Mutations in a minibinder against CtsR

The target was the transcriptional regulator CtsR from Staphylococcus.

Target sequence: MHNMSDIIEQYIKKLFEEAQDDVVEIQRANIAQRFDCVPSQLNYVIKTRFTNEHGYEIESKRGGGGYIRITKVETKDQGNYIKRLMELIGPAISQQQALYIIDGLLENNLITEREAKMIAAIVDRETLKMDVAARDIIRANILKRLLPVINYY

Starting binder sequence: MTEEEKKEKNKKRLLKIKAEVKKKLRKKGSKIIWRAMDNVIWDILPSENYPEELLEVLERIAKVLD

Structure prediction before any mutation:
Amino acid sequence: MHNMSDIIEQYIKKLFEEAQDDVVEIQRANIAQRFDCVPSQLNYVIKTRFTNEHGYEIESKRGGGGYIRITKVETKDQGNYIKRLMELIGPAISQQQALYIIDGLLENNLITEREAKMIAAIVDRETLKMDVAARDIIRANILKRLLPVINYY
Amino acid sequence: MTEEEKKEKNKKRLLKIKAEVKKKLRKKGSKIIWRAMDNVIWDILPSENYPEELLEVLERIAKVLD
Repeated sequence: MHNMSDIIEQYIKKLFEEAQDDVVEIQRANIAQRFDCVPSQLNYVIKTRFTNEHGYEIESKRGGGGYIRITKVETKDQGNYIKRLMELIGPAISQQQALYIIDGLLENNLITEREAKMIAAIVDRETLKMDVAARDIIRANILKRLLPVINYY
Repeated sequence: MTEEEKKEKNKKRLLKIKAEVKKKLRKKGSKIIWRAMDNVIWDILPSENYPEELLEVLERIAKVLD
């Protein structure tokens, strides 16, 4: 997909590569001007593509002239990343949050694309067809058992 | 059907599901998913008191691994 969200995401990732640094600061006004987009579009990209589940931390300054600081959490310490994911899951997890975790594992080369597809199918709402509360609890339990196994291998 | 017969039937059904999932995951060659799902299925048990809905979910999990 070549939508504006994808374009903004690729631009931010390019900034990480060019800086050769784990921290990128983005001026909100510069993004709006460069891509001729509204502030909500940048916020959407940050909230969906640069999440804690993907391995990022976001610091935001208030105001229209503020900036967003995106810190890329080092994933060479696989145990630390897995520990953070375990904390994010909690006792129940939605399908959307589960997909963010799966995407993060794939993006960080901890699982293969085939494994990501299998896990996504296992935790899919149609596979886990039950009442919503029980479904989200089962989904969390599946992921909590999977994550330590990844750390072991 | 008595309550005891119902529990025994569900236990046999669950053991069949476990064996099926284990076989499929070993065939597909992913040690990570194989070991993870083996643990999940054992931890959802030990209850001998399985709602039919949960057994159906576990059977769907087995099917998506084909």

All structures and outcomes here were predicted by a model rather than measured, and real binding may differ.

Step 1. E53R, in helix 3 of the binder, was strongly disfavored by the calculation. E53 had rested against target M130, near the like charge of target D131. Arginine might have seemed a better partner for that aspartate, but the mutant could not be placed reliably on the target, so no new contacts explained the result. The starting design remained the baseline.

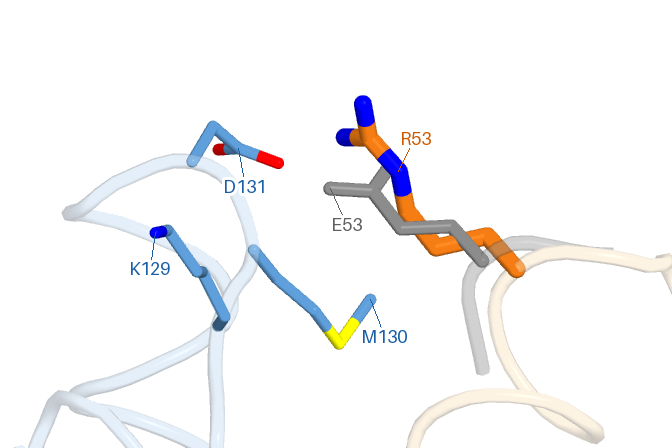
E53R near target K129, M130 and D131, with the old side chain in gray, the new one in orange and target residues in blue. Throughout, dashed lines are the polar contacts of just the one model drawn; the discussion ignores those that don't recur across predictions.

Step 2. K28E in helix 1 and I61W in helix 3 were together expected to reduce affinity. Binder K28 had lain against target M118, close to the positive R114, while binder I61 had contacted target I122 and L128. The model found no dependable binding arrangement. Tryptophan may have been too bulky for that hydrophobic patch, but its effect could not be separated from the charge reversal. Neither mutation was kept.

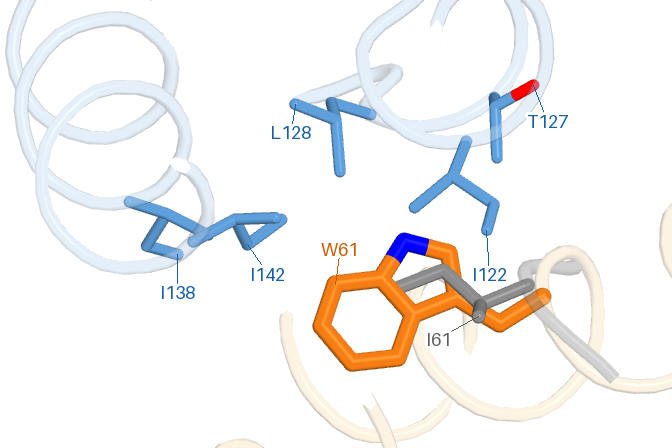
I61W with target I122, T127, L128, I138 and I142.

Step 3. The calculation favored N39G, in helix 2. Both asparagine and glycine only grazed target R145. Elsewhere, binder K28 and I32 gained contacts with target R114 and L146, respectively, and binder M37 lost its contact with target I122. Glycine usually costs helix stability, so removing the side chain may have compensated by letting the helix settle better against the target. This design became the baseline.

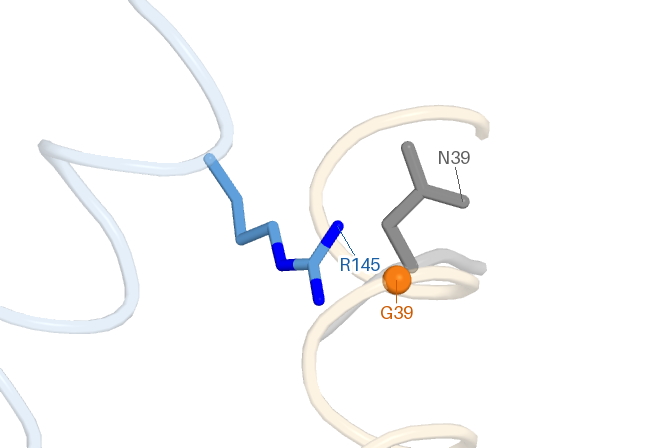
N39G beside target R145.

Step 4. L65F, near the end of helix 3, was expected to enhance affinity. Leucine had touched target I122, whereas phenylalanine reached both I122 and M118, suggesting that the larger ring covered this hydrophobic surface more fully. Binder S30 also formed a hydrogen bond to target R114, and binder K27 replaced K28 against that arginine despite their like charges. L65F joined N39G in the baseline.

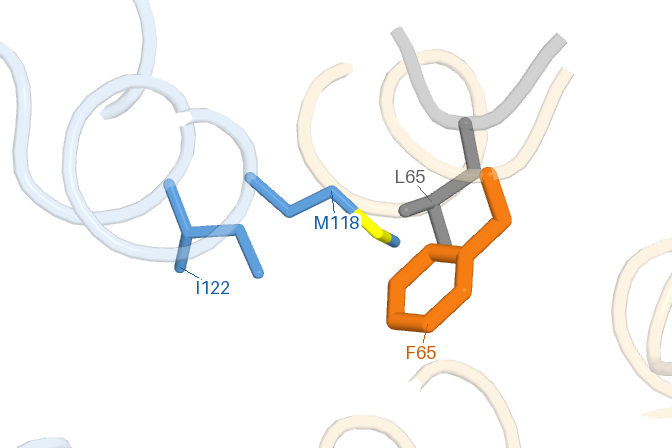
L65F with target M118 and I122, the old binder superimposed on the new pose.

Step 5. I44V, in helix 2, was expected to reduce affinity sharply. Isoleucine had made only glancing contact with target N141, and the shorter valine had no consistent target partner. Binder K27 and S30 lost their contacts with target R114, which bonded to the backbone of binder K28 instead. The small local change did not readily explain so large a penalty. I44 was retained.

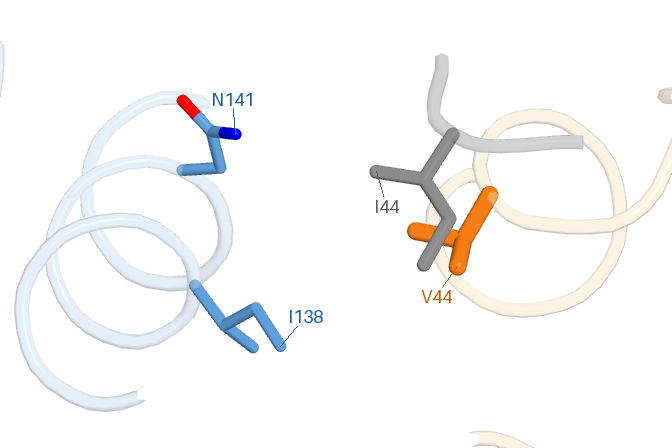
I44V near target I138 and N141.

Step 6. R60N, in helix 3, was heavily disfavored. Arginine had leaned on target T127 and made hydrogen bonds to the backbone of both T127 and K129. Asparagine preserved the interactions with T127 but lost the bond to K129, probably because it was too short to span this target loop. The baseline kept R60.

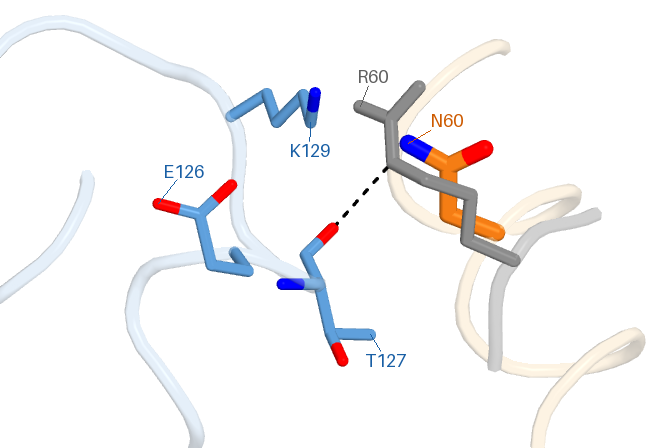
R60N alongside target E126, T127 and K129.

Step 7. A reduction in affinity was expected from W42R, in helix 2. Tryptophan had brushed target R145, while arginine made no lasting contact and the binder shifted on the target. Binder S30 switched its hydrogen bond from target R114 to E115. Losing the broad ring, or bringing a positive charge near target R145, may have prompted the shift. The mutation was dropped.

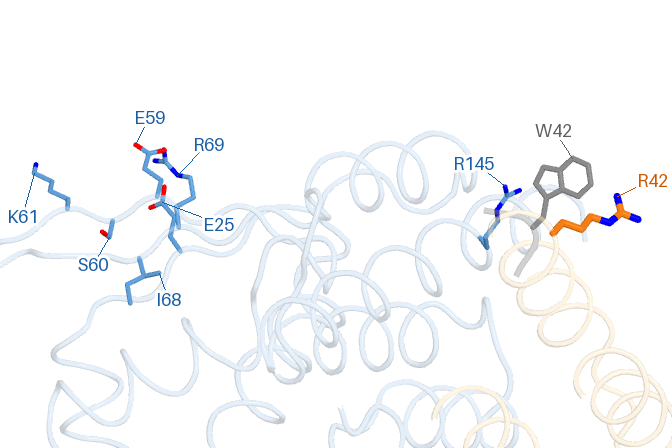
W42R with target residues including E25, E59, R69 and R145.

Step 8. The calculation strongly disfavored R35L in helix 2 combined with V57W in helix 3. Binder R35 had lacked a stable partner in the baseline, and V57 had sat against target L128. No reliable complex emerged for the mutant. Crowding of the target loop by tryptophan was plausible, although removal of the arginine could also have contributed. The baseline was unchanged.

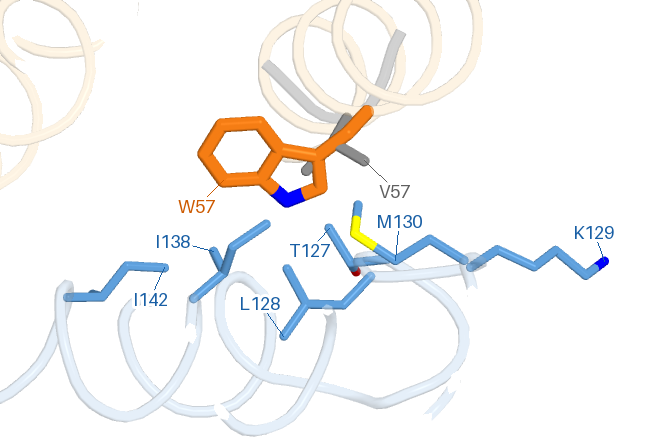
V57W with target T127 through M130, I138 and I142.

Step 9. V40L in helix 2 and V57S in helix 3 were jointly expected to reduce affinity greatly. Binder V40 had touched target I142 and R145, but leucine kept only I142. Binder S57 stayed against target L128 and added a hydrogen bond to the backbone of target K129. That bond did not rescue the pair, which may have suffered from a poorer fit at position 40 or from a polar group beside a hydrophobic surface. Both mutations were discarded.

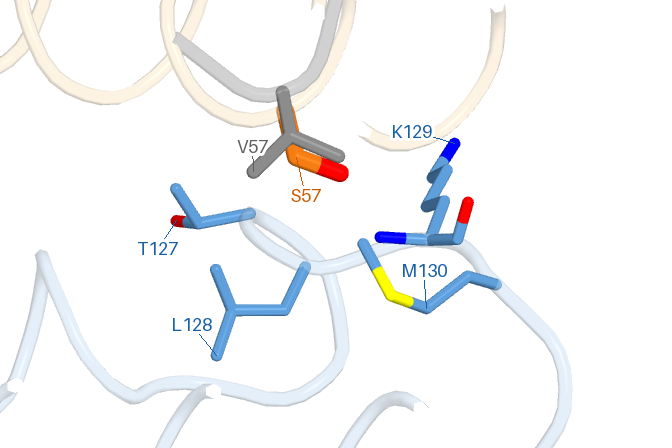
V57S beside target T127, L128, K129 and M130.

Step 10. R35H with D43L, both in helix 2, was strongly disfavored. Binder R35 had held no persistent contact, but D43 had formed a salt bridge with target R145. The mutant's placement was uncertain. Leucine cannot make that salt bridge, so its loss was a likely cause, though D43L was not tested alone. Neither mutation entered the baseline.

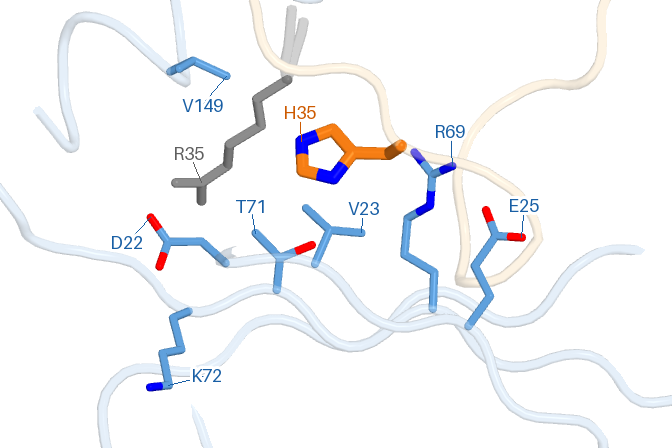
R35H near target D22, V23, E25, R69 and V149, the variant superimposed on the earlier design's pose.

Step 11. Pairing E53I with I61L, both in helix 3, was expected to reduce affinity substantially. Binder E53 had contacted target M130, and binder I61 had contacted target I122. Although both replacements were hydrophobic, like those partners, the model could not settle on a trustworthy complex, and the responsible mutation remained unclear. The baseline stood.

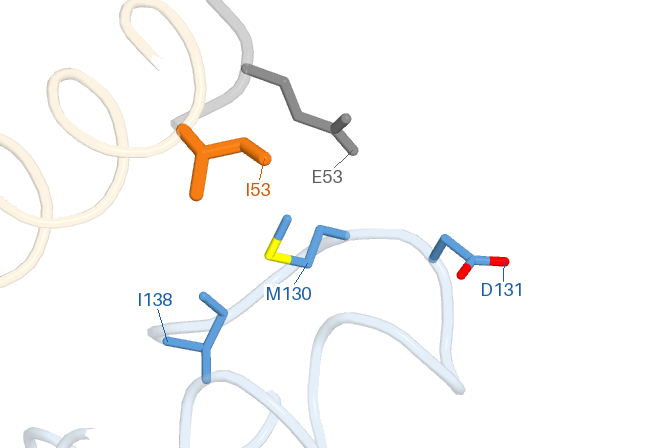
E53I with target M130, D131 and I138, the variant overlaid on the earlier design's pose.

Step 12. G39D, in helix 2, was disfavored by a wide margin. Glycine had lightly touched target R145. Aspartate formed no salt bridge with it and found no other regular partner, although binder D43 gained contact with that arginine. Since glycine outperformed both asparagine and aspartate, this position seemed to benefit more from free space than from a polar side chain. G39 stayed.

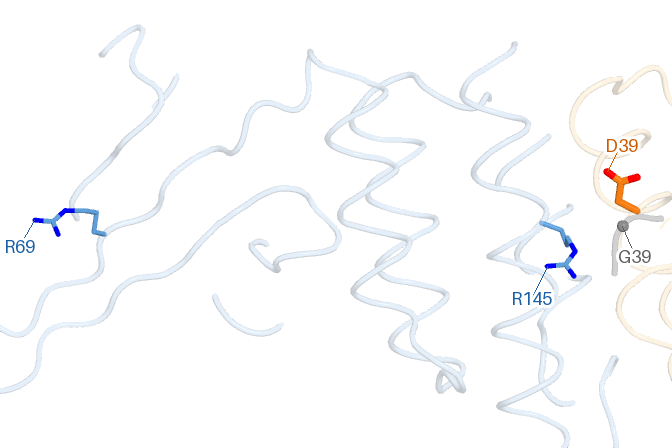
G39D near target R69 and R145.

Step 13. For E48F, in the loop after helix 2, the expected result was a large reduction in affinity. Glutamate had made no sustained target contact, and phenylalanine only skimmed target I138. Binder R35 gained a hydrogen bond to target Y153, while binder K27 and S30 left target R114. The mutation may have exchanged a well-solvated charge for a ring with little opportunity for burial. It was not carried forward.

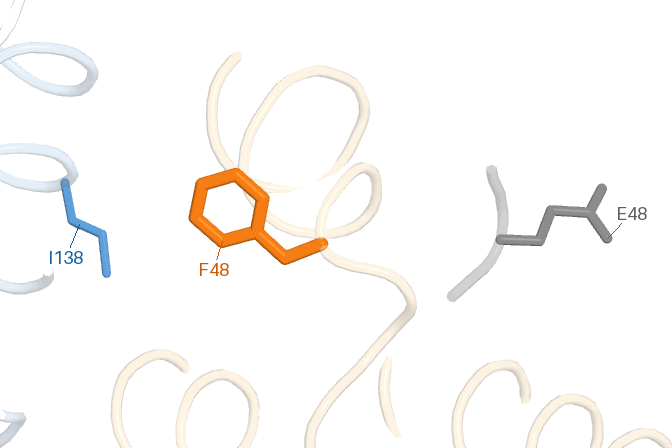
E48F beside target I138, the old binder overlaid on the new pose.

Step 14. The calculation heavily disfavored D38Y together with W42Y, both in helix 2. Binder D38 had not engaged the target consistently, and W42 had only brushed target R145. Neither tyrosine established a stable contact. As in step 7, replacing W42 accompanied a poorer prediction, but these sparse contacts did not explain its size or distinguish the two mutations. Both were set aside.

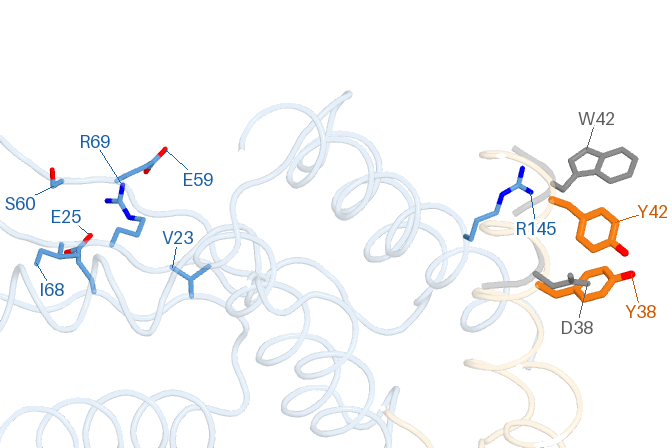
W42Y and D38Y with target residues including V23, E25, E59, R69 and R145.

Step 15. P46M in helix 2 and V57A in helix 3 were together expected to enhance affinity. Proline had lacked a regular partner, whereas methionine reached target K61, G64 and Y67. Alanine preserved valine's contact with target L128. Binder R35 also gained a salt bridge with target D21, though binder D43 came near the like charge of target E59. The flexible methionine plausibly extended the interface onto the target's strands and adjoining loop, but neither mutation was isolated. Binder K27 and S30 lost their contacts with target R114, as in several disfavored steps, suggesting that those contacts were dispensable. Both mutations joined the baseline.

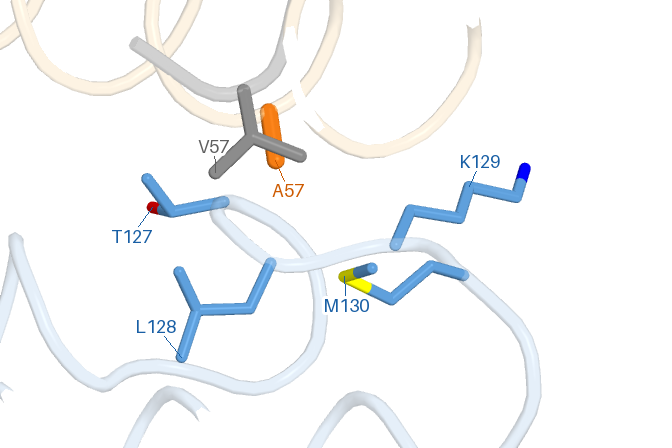
V57A beside target T127, L128, K129 and M130.

Step 16. I61Y, in helix 3, was expected to reduce affinity markedly. Tyrosine touched the same target residues as isoleucine: I122, T127 and L128. Nearby, however, binder R60 no longer lay against target T127 and K129, and binder V64 lost target A121. The larger ring may have lifted its neighbors away, a cost that a restored contact between binder M37 and target I122 apparently did not offset. I61 was retained.

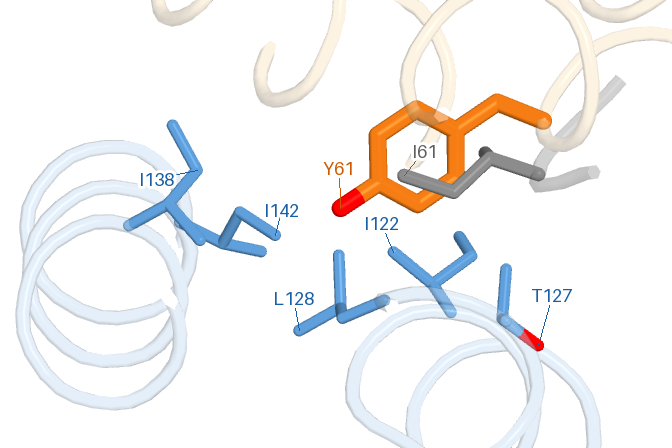
I61Y with target I122, T127, L128, I138 and I142.

The best design was the baseline from step 15, carrying N39G, P46M, V57A and L65F. The calculation favored it greatly over the start and predicted its interface with confidence.

Final binder sequence: MTEEEKKEKNKKRLLKIKAEVKKKLRKKGSKIIWRAMDGVIWDILMSENYPEELLEALERIAKVFD

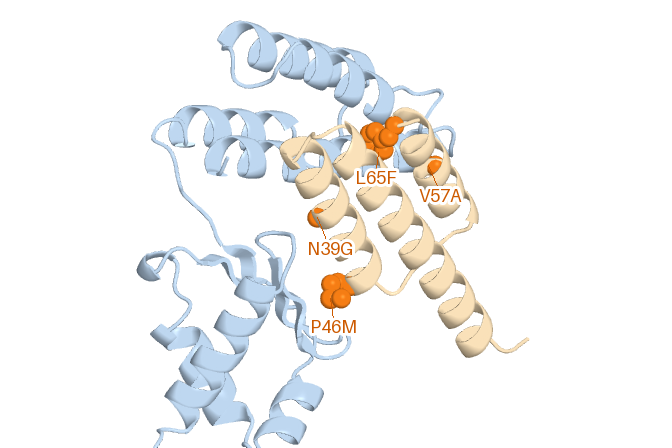
The whole final complex, with the target in pale blue, the binder in pale orange and the side chains that differ from the start as orange spheres.

Against CtsR, the predictions favored a hydrophobic center built from binder helices 2 and 3. Binder I32, I33, A36 and V40 covered a helical target surface that included M118, I119, I142, L146 and V149. Binder A57, I61, V64 and F65 continued that coverage across target M118, A121, I122 and L128. Size preferences were local: phenylalanine was favored over leucine at binder position 65, isoleucine over tyrosine at 61, and glycine over either polar residue at 39.

Around that center, the favored design used a long arginine at position 60 to bond to the backbone of target T127 and K129, and an aspartate at 43 to pair with target R145. Binder W42 and M46 laid large nonpolar side chains against the region around target Y67. Salt bridges lined this side of the interface, joining binder K18, K31, R35 and D38 to target E25, D22, D21 and R69, respectively.

The predictions argued against shortening binder R60 or I44, placing arginine at 42 or 53, and adding an aromatic ring at 48 or 61. Evidence against replacing binder V40 or D43, or putting a bulky or polar residue at 57, came only from paired mutations and was less certain. Overall, the calculation favored added bulk where it reached more target surface while leaving the hydrophobic center and its polar anchors in place.